The target was bacterial FabG, the ketoacyl reductase of fatty acid synthesis. Its site combined helical residues such as F143, L156 and K160 with the strand residue V186 and loops around T93–D98, I150–L153 and S187–D194.

Target sequence: MNNMKKLLILVGAGKGLGNAIAKEFASHDFRVALIARNAENLTAYRQEFQALGYEVMTQVADALYPETLTKAINAIQAEWGTCDALVYNVGITELDNDRPITNELLMQRYQIDAASAYHCAMLVATPEFAAKQGAIIFTGGGFAKTFQPILALKPLCIDKAALNAMNIVLHHLLAPQGIFVGSVLVSNVIQPNDPKYAPDVIAKAYWKMYCERDEFELLY

Starting binder, a 93-residue miniprotein: GDDDAVESILDSLREDLRSKGMDEDTIERLIRKIKGSGVLRRIAEIASDNDDLKKARKIALEVLIAMSANAGIDADDLLDQLEELIREIRRRR

Computed backbone of the complex, before any changes:
């Protein structure tokens, strides 16, 4: 009798774009699972989503440690079933501020900004996910396609270029299995009340991509 | 006063952004955003010396350059760099 609502797993919940994407999917009758590092923030986000009448759960994970993402995603899917969509919306936006960018820092940022996205994608890319016409969507920046380096954000701009390459690889790798992989490449600062770049406006592009799948590298 | 310090920082930022070739409409939009956040005023209120204000100007310039880039970063995440300066100044007091 009861149809299970579709499920979004959002990796990288936050007050800006992350939660806006999750709210957009929830407004189309999805349940949403929010993953972020900070447990207190997640408690606040869950309360906000519940107040809007949305079905929500939360899991704490740190993208620097991909095993924590595995545990979080497995826990979500054990409780609510195989997801219908996963969005990876994680990036470290801390300015460099003349600090040395060491090899260790580069490797840590690469894990967070890029490699853990690949990890999450392959983790959910199962026959069950394919049977649901599952979609994986990455958040990127427009600089990754028309590359223009951002010298105040050297690791982030390198890593988001790598993530864009991963999107292309995964799109072609997983397409024969019936799994969609795409990316929204946001080309301006995200800020409230902007007619194009407000979080809630950008979030509609993620929903459109989930539904239409007519492009996999959306320059927004 | 503190308003004078903030306006002096904003004027310096306008000139720096112009020197990088940014158009006036974009400059004023970004300046309006950072001014409207109130963060520079809060720094000016607690600054103990000109070194705090110089650091605020340097961080703010990098924030505005990053906002103008094709990076798709939340403005509040960038402004948090100036919130961190507030926390640093308060720890010294």
């Amino acid at each position: 009798m009861n149809n299970m609502k579709k499920l979004l797993i959002l990796v990288g919940a936050g007050k800006g774009l992350g939660n806006a994407i999750a709210k957009e999917f929830a407004s189309h009758d999805f349940r949403v699972a929010l993953i972020a590092r900070n447990a207190e923030n997640l408690t606040a986000y869950r309360q906000e989503f519940q107040a809007l009448g949305y079905e929500v759960m939360t899991q704490v994970a740190d993208a620097l440690y991909p095993e924590t993402l595995t545990k979080a995603i497995n826990a979500i899917q054990a409780e609510w079933g195989t997801c219908d969509a996963l969005v990876y919306n994680v990036g470290i936006t801390e300015l460099d501020n003349d600090r040395p960018i060491t090899n260790e820092l580069l490797m840590q940022r690469y894990q967070i900004d890029a490699a853990s996205a690949y990890h999450c994608a392959m983790l959910v890319a199962t026959p069950e996910f394919a049977a649901k016409q599952g979609a994986i969507i990455f958040t990127g920046g427009g600089f990754a396609k028309t590359f223009q380096p951002i010298l105040a954000l050297k690791p982030l701009c390198i890593d988001k270029a790598a993530l864009n390459a991963m999107n292309i690889v995964l799109h072609h790798l997983l397409a024969p299995q019936g799994i969609f992989v795409g990316s929204v490449l946001v080309s301006n600062v995200i800020q409230p009340n902007d007619p194009k770049y407000a979080p809630d406006v950008i979030a509609k592009a993620y929903w459109k991509m989930y539904c239409e799948r007519d492009e996999f590298e959306l320059l927004y | 006063g503190d308003d004078d310090a903030v306006e002096s920082i904003l004027d310096s930022l306008r000139e720096d952004l112009r020197s990088k070739g940014m158009d006036e409409d974009t400059i004023e939009r970004l300046i309006r955003k950072i001014k409207g956040s109130g963060v520079l005023r809060r720094i000016a209120e607690i600054a103990s010396d000109n070194d705090d204000l110089k650091k605020a100007r340097k961080i703010a310039l990098e924030v505005l350059i990053a906002m103008s880039a094709n990076a798709g970063i939340d403005a509040d995440d960038l402004l948090d760099q100036l919130e961190e300066l507030i926390r640093e100044i308060r720890r010294r007091r």

The starting binder met this site through helix 4, helix 5 and the loop between them. All structures were computed, and the effect of each change on binding was likewise calculated rather than measured. Each step altered the best binder so far, the incumbent, and was compared with it.

The first step, M67D+A69Q, was predicted to be severely damaging. In helix 4 of the binder, M67 had grazed target N188 and V189, and A69 had rested against target I150. The variant could not be placed reliably. Polar groups may have suited these hydrophobic neighbours poorly, but the two effects could not be separated.

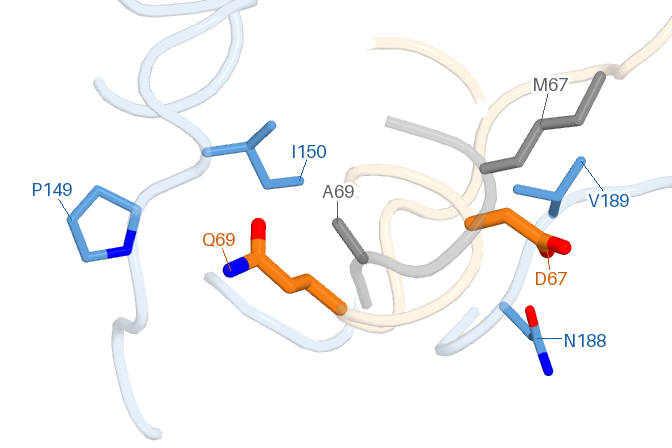
M67D+A69Q near target I150, N188 and V189, with old side chains gray, new ones orange and target residues blue. Throughout, dashed lines are the polar contacts of just the one model drawn; the text goes by what most predictions agree on, which may be fewer bonds.

A71L+D74E, in the binder's loop, was expected to enhance affinity and became the incumbent. A71 had contacted target F143, whereas leucine also reached I150, L153, L156, C157 and K160, apparently filling a largely hydrophobic pocket. E74 kept the contact with target I190, added G16 and hydrogen-bonded to the backbone of L17. Either change could have contributed.

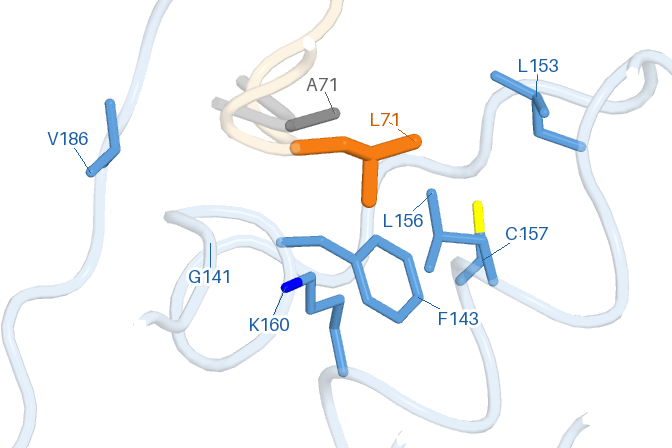
A71L among target F143, L153, L156, C157 and K160.

I59L+L71M+E74D was predicted to be tolerated, without displacing the incumbent. Binder L59, in helix 4, settled against target N97, and M71 retained the pocket contacts except K160. The shorter D74 lost the hydrogen bond to target L17. Methionine seemed a workable substitute for leucine, although gains and losses may have cancelled.

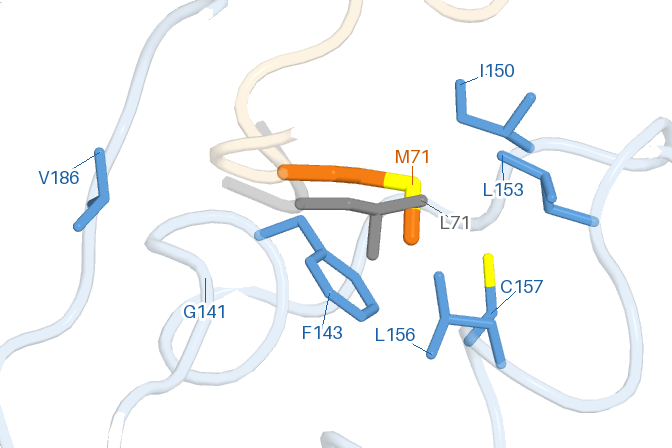
L71M beside target F143, I150, L153, L156 and C157.

With A66L+A69I, the modelled interaction became far weaker. In helix 4, binder A66 had lain just within reach of target L95, I150 and L153, and A69 had adjoined I150. No dependable binding arrangement emerged, suggesting that this face lacked room for the larger pair despite its hydrophobic surroundings.

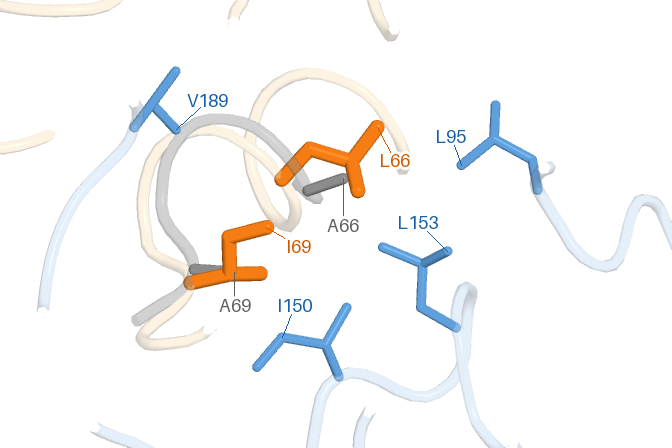
A66L+A69I near target L95, I150 and L153.

L71G was expected to reduce affinity. Without a side chain, this loop position only brushed target G141, F143 and V186, and the binder also lost the contact of I65 with target I150 and hydrogen bonds from N70. This single change supported the inference that filling the pocket mattered.

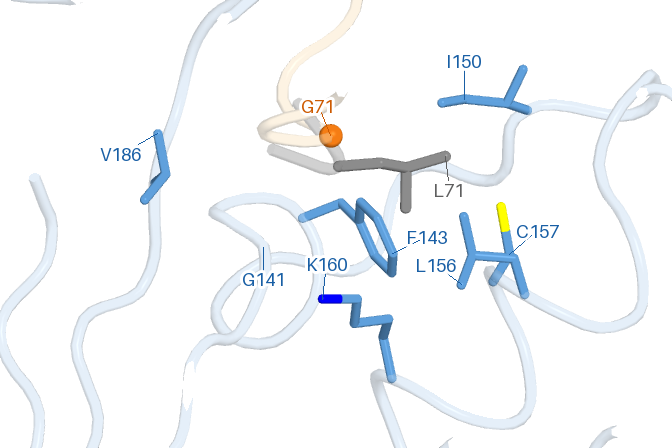
L71G amid target F143, I150, L156, C157 and K160.

N70G left predicted affinity about the same and was not adopted. In the binder's loop, glycine gave up the asparagine's packing and its side-chain hydrogen bonds to target F143 and T146. The backbone-to-backbone bonds with target G142 and F143 survived, so the main chain appeared to be the important part of this residue.

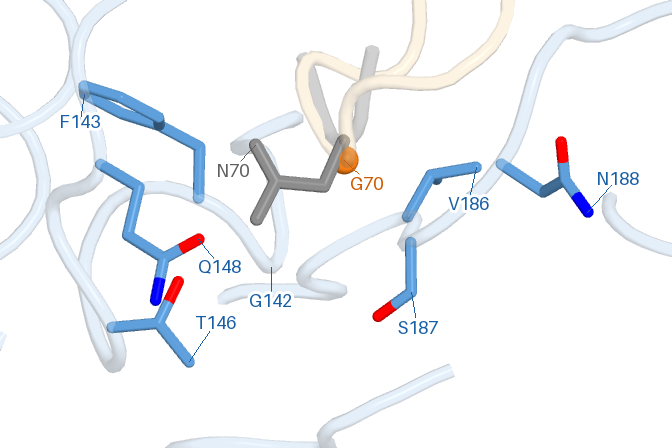
N70G next to target G142, F143, T146 and S187.

M67Y was inferior by the score. Both methionine and tyrosine leaned from helix 4 onto target V189, and binder K33 gained a hydrogen bond to target Q191. The contacts did not explain the decline.

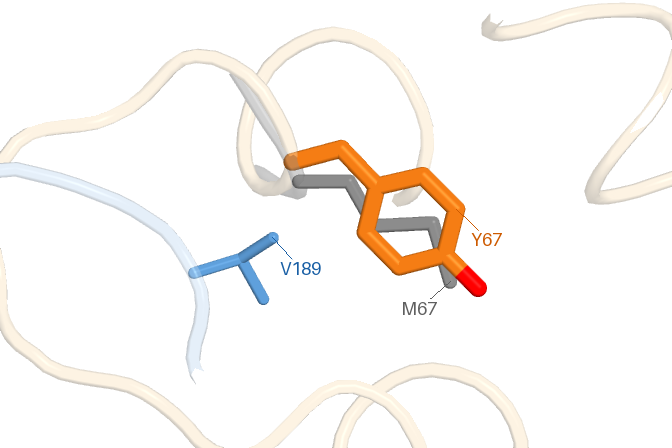
M67Y beside target V189.

A66N was predicted to be highly damaging, leaving no credible model of the complex. It placed a larger, polar amide where the binder's alanine had faced target L95, I150 and L153. Together with the earlier variant containing A66L, this pointed to limited space at position 66.

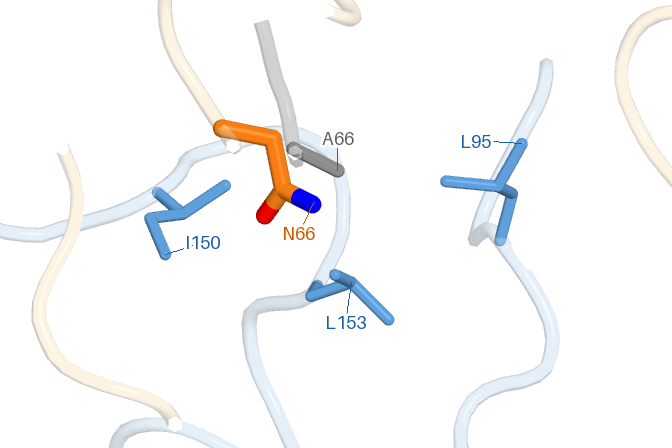
A66N facing target L95, I150 and L153.

L71F was expected to reduce affinity sharply. The binder's leucine had fitted between target F143, L156 and their neighbours, but phenylalanine yielded no trustworthy placement. The pocket probably accommodated flexible aliphatic chains more readily than a broad, rigid ring.

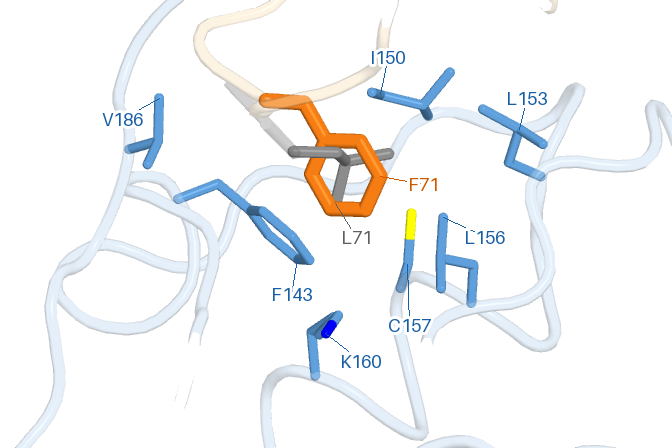
L71F surrounded by target F143, L153, L156 and K160.

The modelled interaction also weakened greatly with A69L+G72L+I73W, and the binder's position became uncertain. Its A69 had contacted target I150, while in the loop G72 had made a backbone hydrogen bond with target V186. Binder I73 had nestled against target T93 and L156, bonding through its backbone to I190. Crowding or a distorted loop was plausible, though no single change could be blamed.

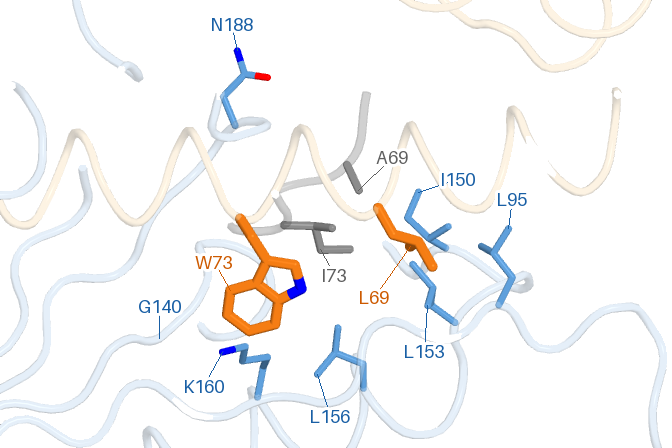
A69L and I73W, overlaid on the incumbent's pose, near target L95, I150, L153 and L156.

N70L+L71Q+Q81E was predicted to be very damaging and gave no reliable complex. It replaced the binder's hydrogen-bonding N70, made the pocket residue polar and put a negative charge in helix 5. There, binder Q81 had lain along target E94 and L95 and hydrogen-bonded to the backbone of T93 and L95. Glutamate cannot donate hydrogen bonds as glutamine does and might have repelled E94, but this effect was not isolated.

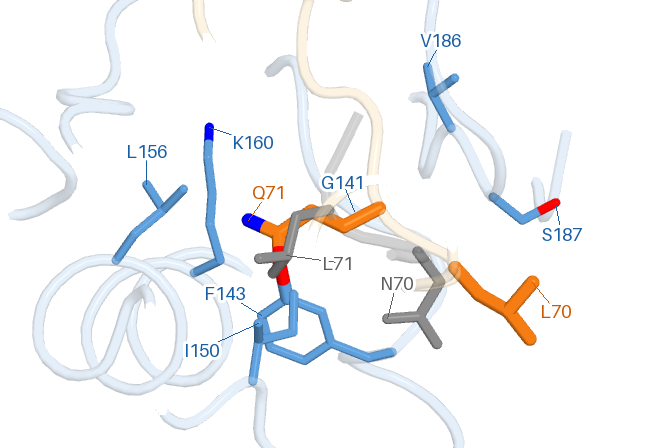
N70L and L71Q near target F143, I150, L156 and S187.

Q81F alone was expected to lower affinity greatly. The ring could not reproduce the binder glutamine's hydrogen bonds to the backbone of target T93 and L95, and no convincing pose was found. Lost polar bonding, added bulk or both may have been responsible.

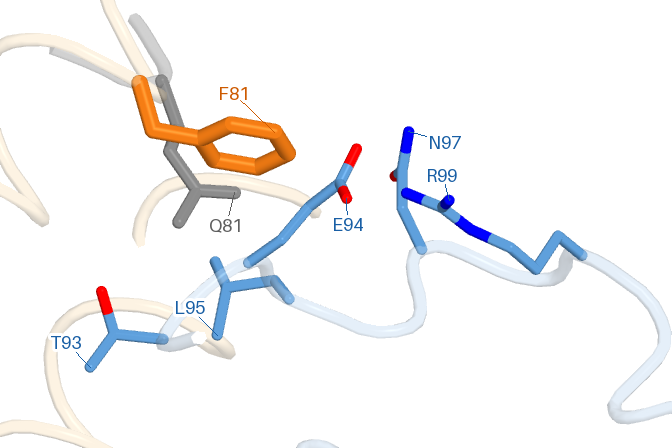
Q81F beside target T93, E94 and L95.

K33I, in helix 2, was predicted to be advantageous and was carried forward. The lysine had only skimmed target Q191, whereas isoleucine sat against it, perhaps offering a better nonpolar surface. Elsewhere, binder R29 gained a hydrogen bond to target N188 and binder L78 met target L95. Binder E62 lost contact with target L95 and A152 but also moved away from the like charge of D98, so the benefit may have been partly indirect.

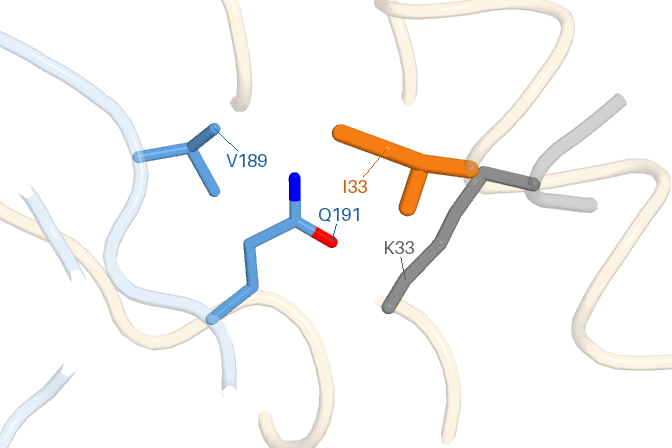
K33I near target V189 and Q191.

L30M+A69W weakened the modelled interaction. Binder residue 30, in helix 2, remained marginal to the interface. W69 contacted target Q148 and I150 and hydrogen-bonded to the Q148 backbone. However, binder I65 lost target I150, and binder L71 exchanged target L153 and L156 for I150. The large ring may have won its contacts at the expense of the pocket fit.

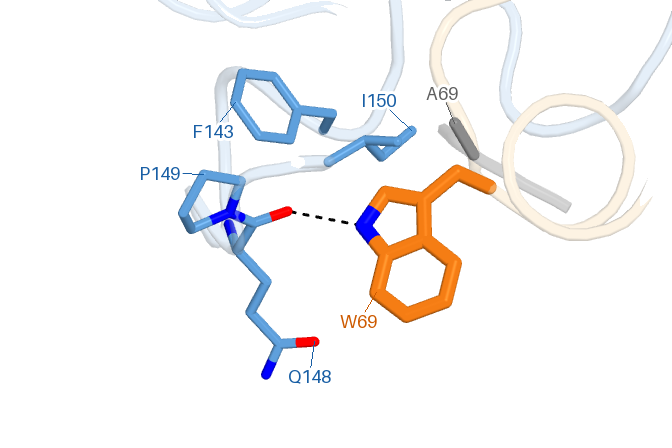
A69W alongside target F143, Q148, P149 and I150.

T26Q+R29K+N70G was superior by the score and became the incumbent. In helix 2, binder T26 had made no steady contact, but glutamine hydrogen-bonded to target N188. K29 traded the arginine's bond to N188 for a salt bridge with target D194. Binder G70 kept the backbone bonds to target G142 and F143, while M67 gained one to target V189 and G72 lost its bond to target V186. Since N70G had earlier been neutral, the helix 2 changes were plausible contributors, although neither was tested alone.

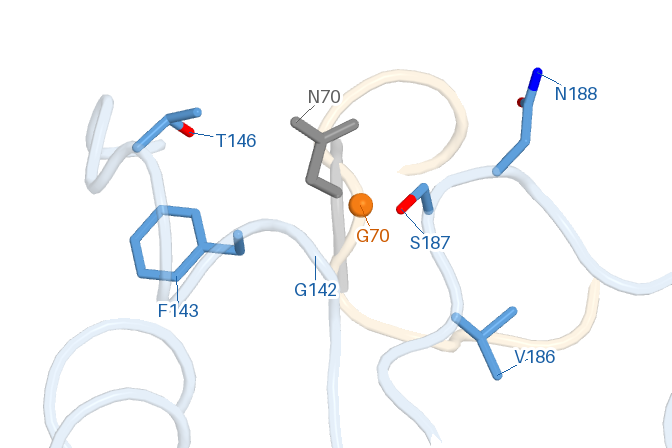
N70G near target G142, F143, V186 and S187.

G38P+Q81F was expected to reduce affinity drastically, and the binder could not be positioned with confidence. Its G38 lay in a loop without stable target contacts, while Q81 had still bonded to the backbone of target T93 and L95. The earlier result for Q81F could account for the loss, leaving the proline's effect unknown.

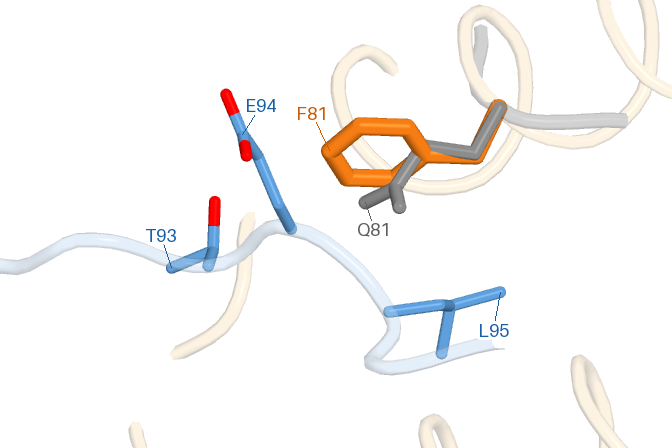
Q81F next to target T93, E94 and L95.

The best design overall carried T26Q+R29K+K33I+N70G+A71L+D74E. It was far superior to the start by the score, and its interface was predicted with confidence.

Final binder: GDDDAVESILDSLREDLRSKGMDEDQIEKLIRIIKGSGVLRRIAEIASDNDDLKKARKIALEVLIAMSAGLGIEADDLLDQLEELIREIRRRR

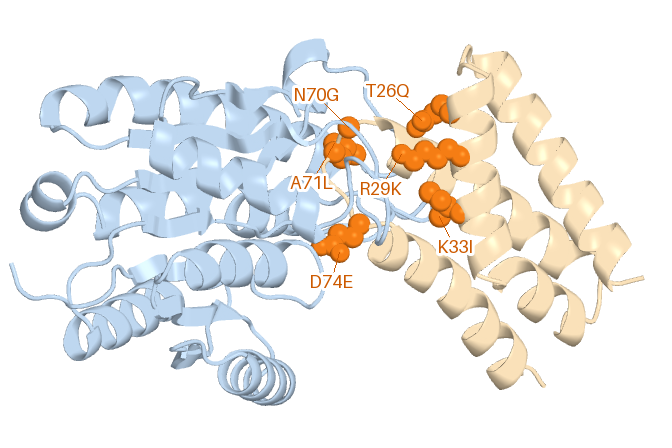
The final complex, with the target pale blue, the binder pale orange and side chains differing from the start as orange spheres.

Overall, the predictions favored a medium-sized aliphatic residue at binder position 71, leucine or possibly methionine, in the pocket lined by target F143, L153, L156 and C157. Around it, binder residues 67, 70, 73 and 75 paired their backbones with target G142, F143, V189 and I190, and glycine sufficed at 70. The favored binder also had glutamate at 74 reaching the backbone of target L17, and glutamine at 81 bonding to that of target T93 and L95. On helix 2, the predictions preferred isoleucine at 33 against target Q191 and, as part of a combined change, glutamine at 26 and lysine at 29 for target N188 and D194. They disfavored glycine or phenylalanine at 71, phenylalanine at 81, tyrosine at 67 and asparagine at 66. Every variant that enlarged binder A66 or A69 scored worse, so alanine remained the safer choice at both, although 69 was never changed alone.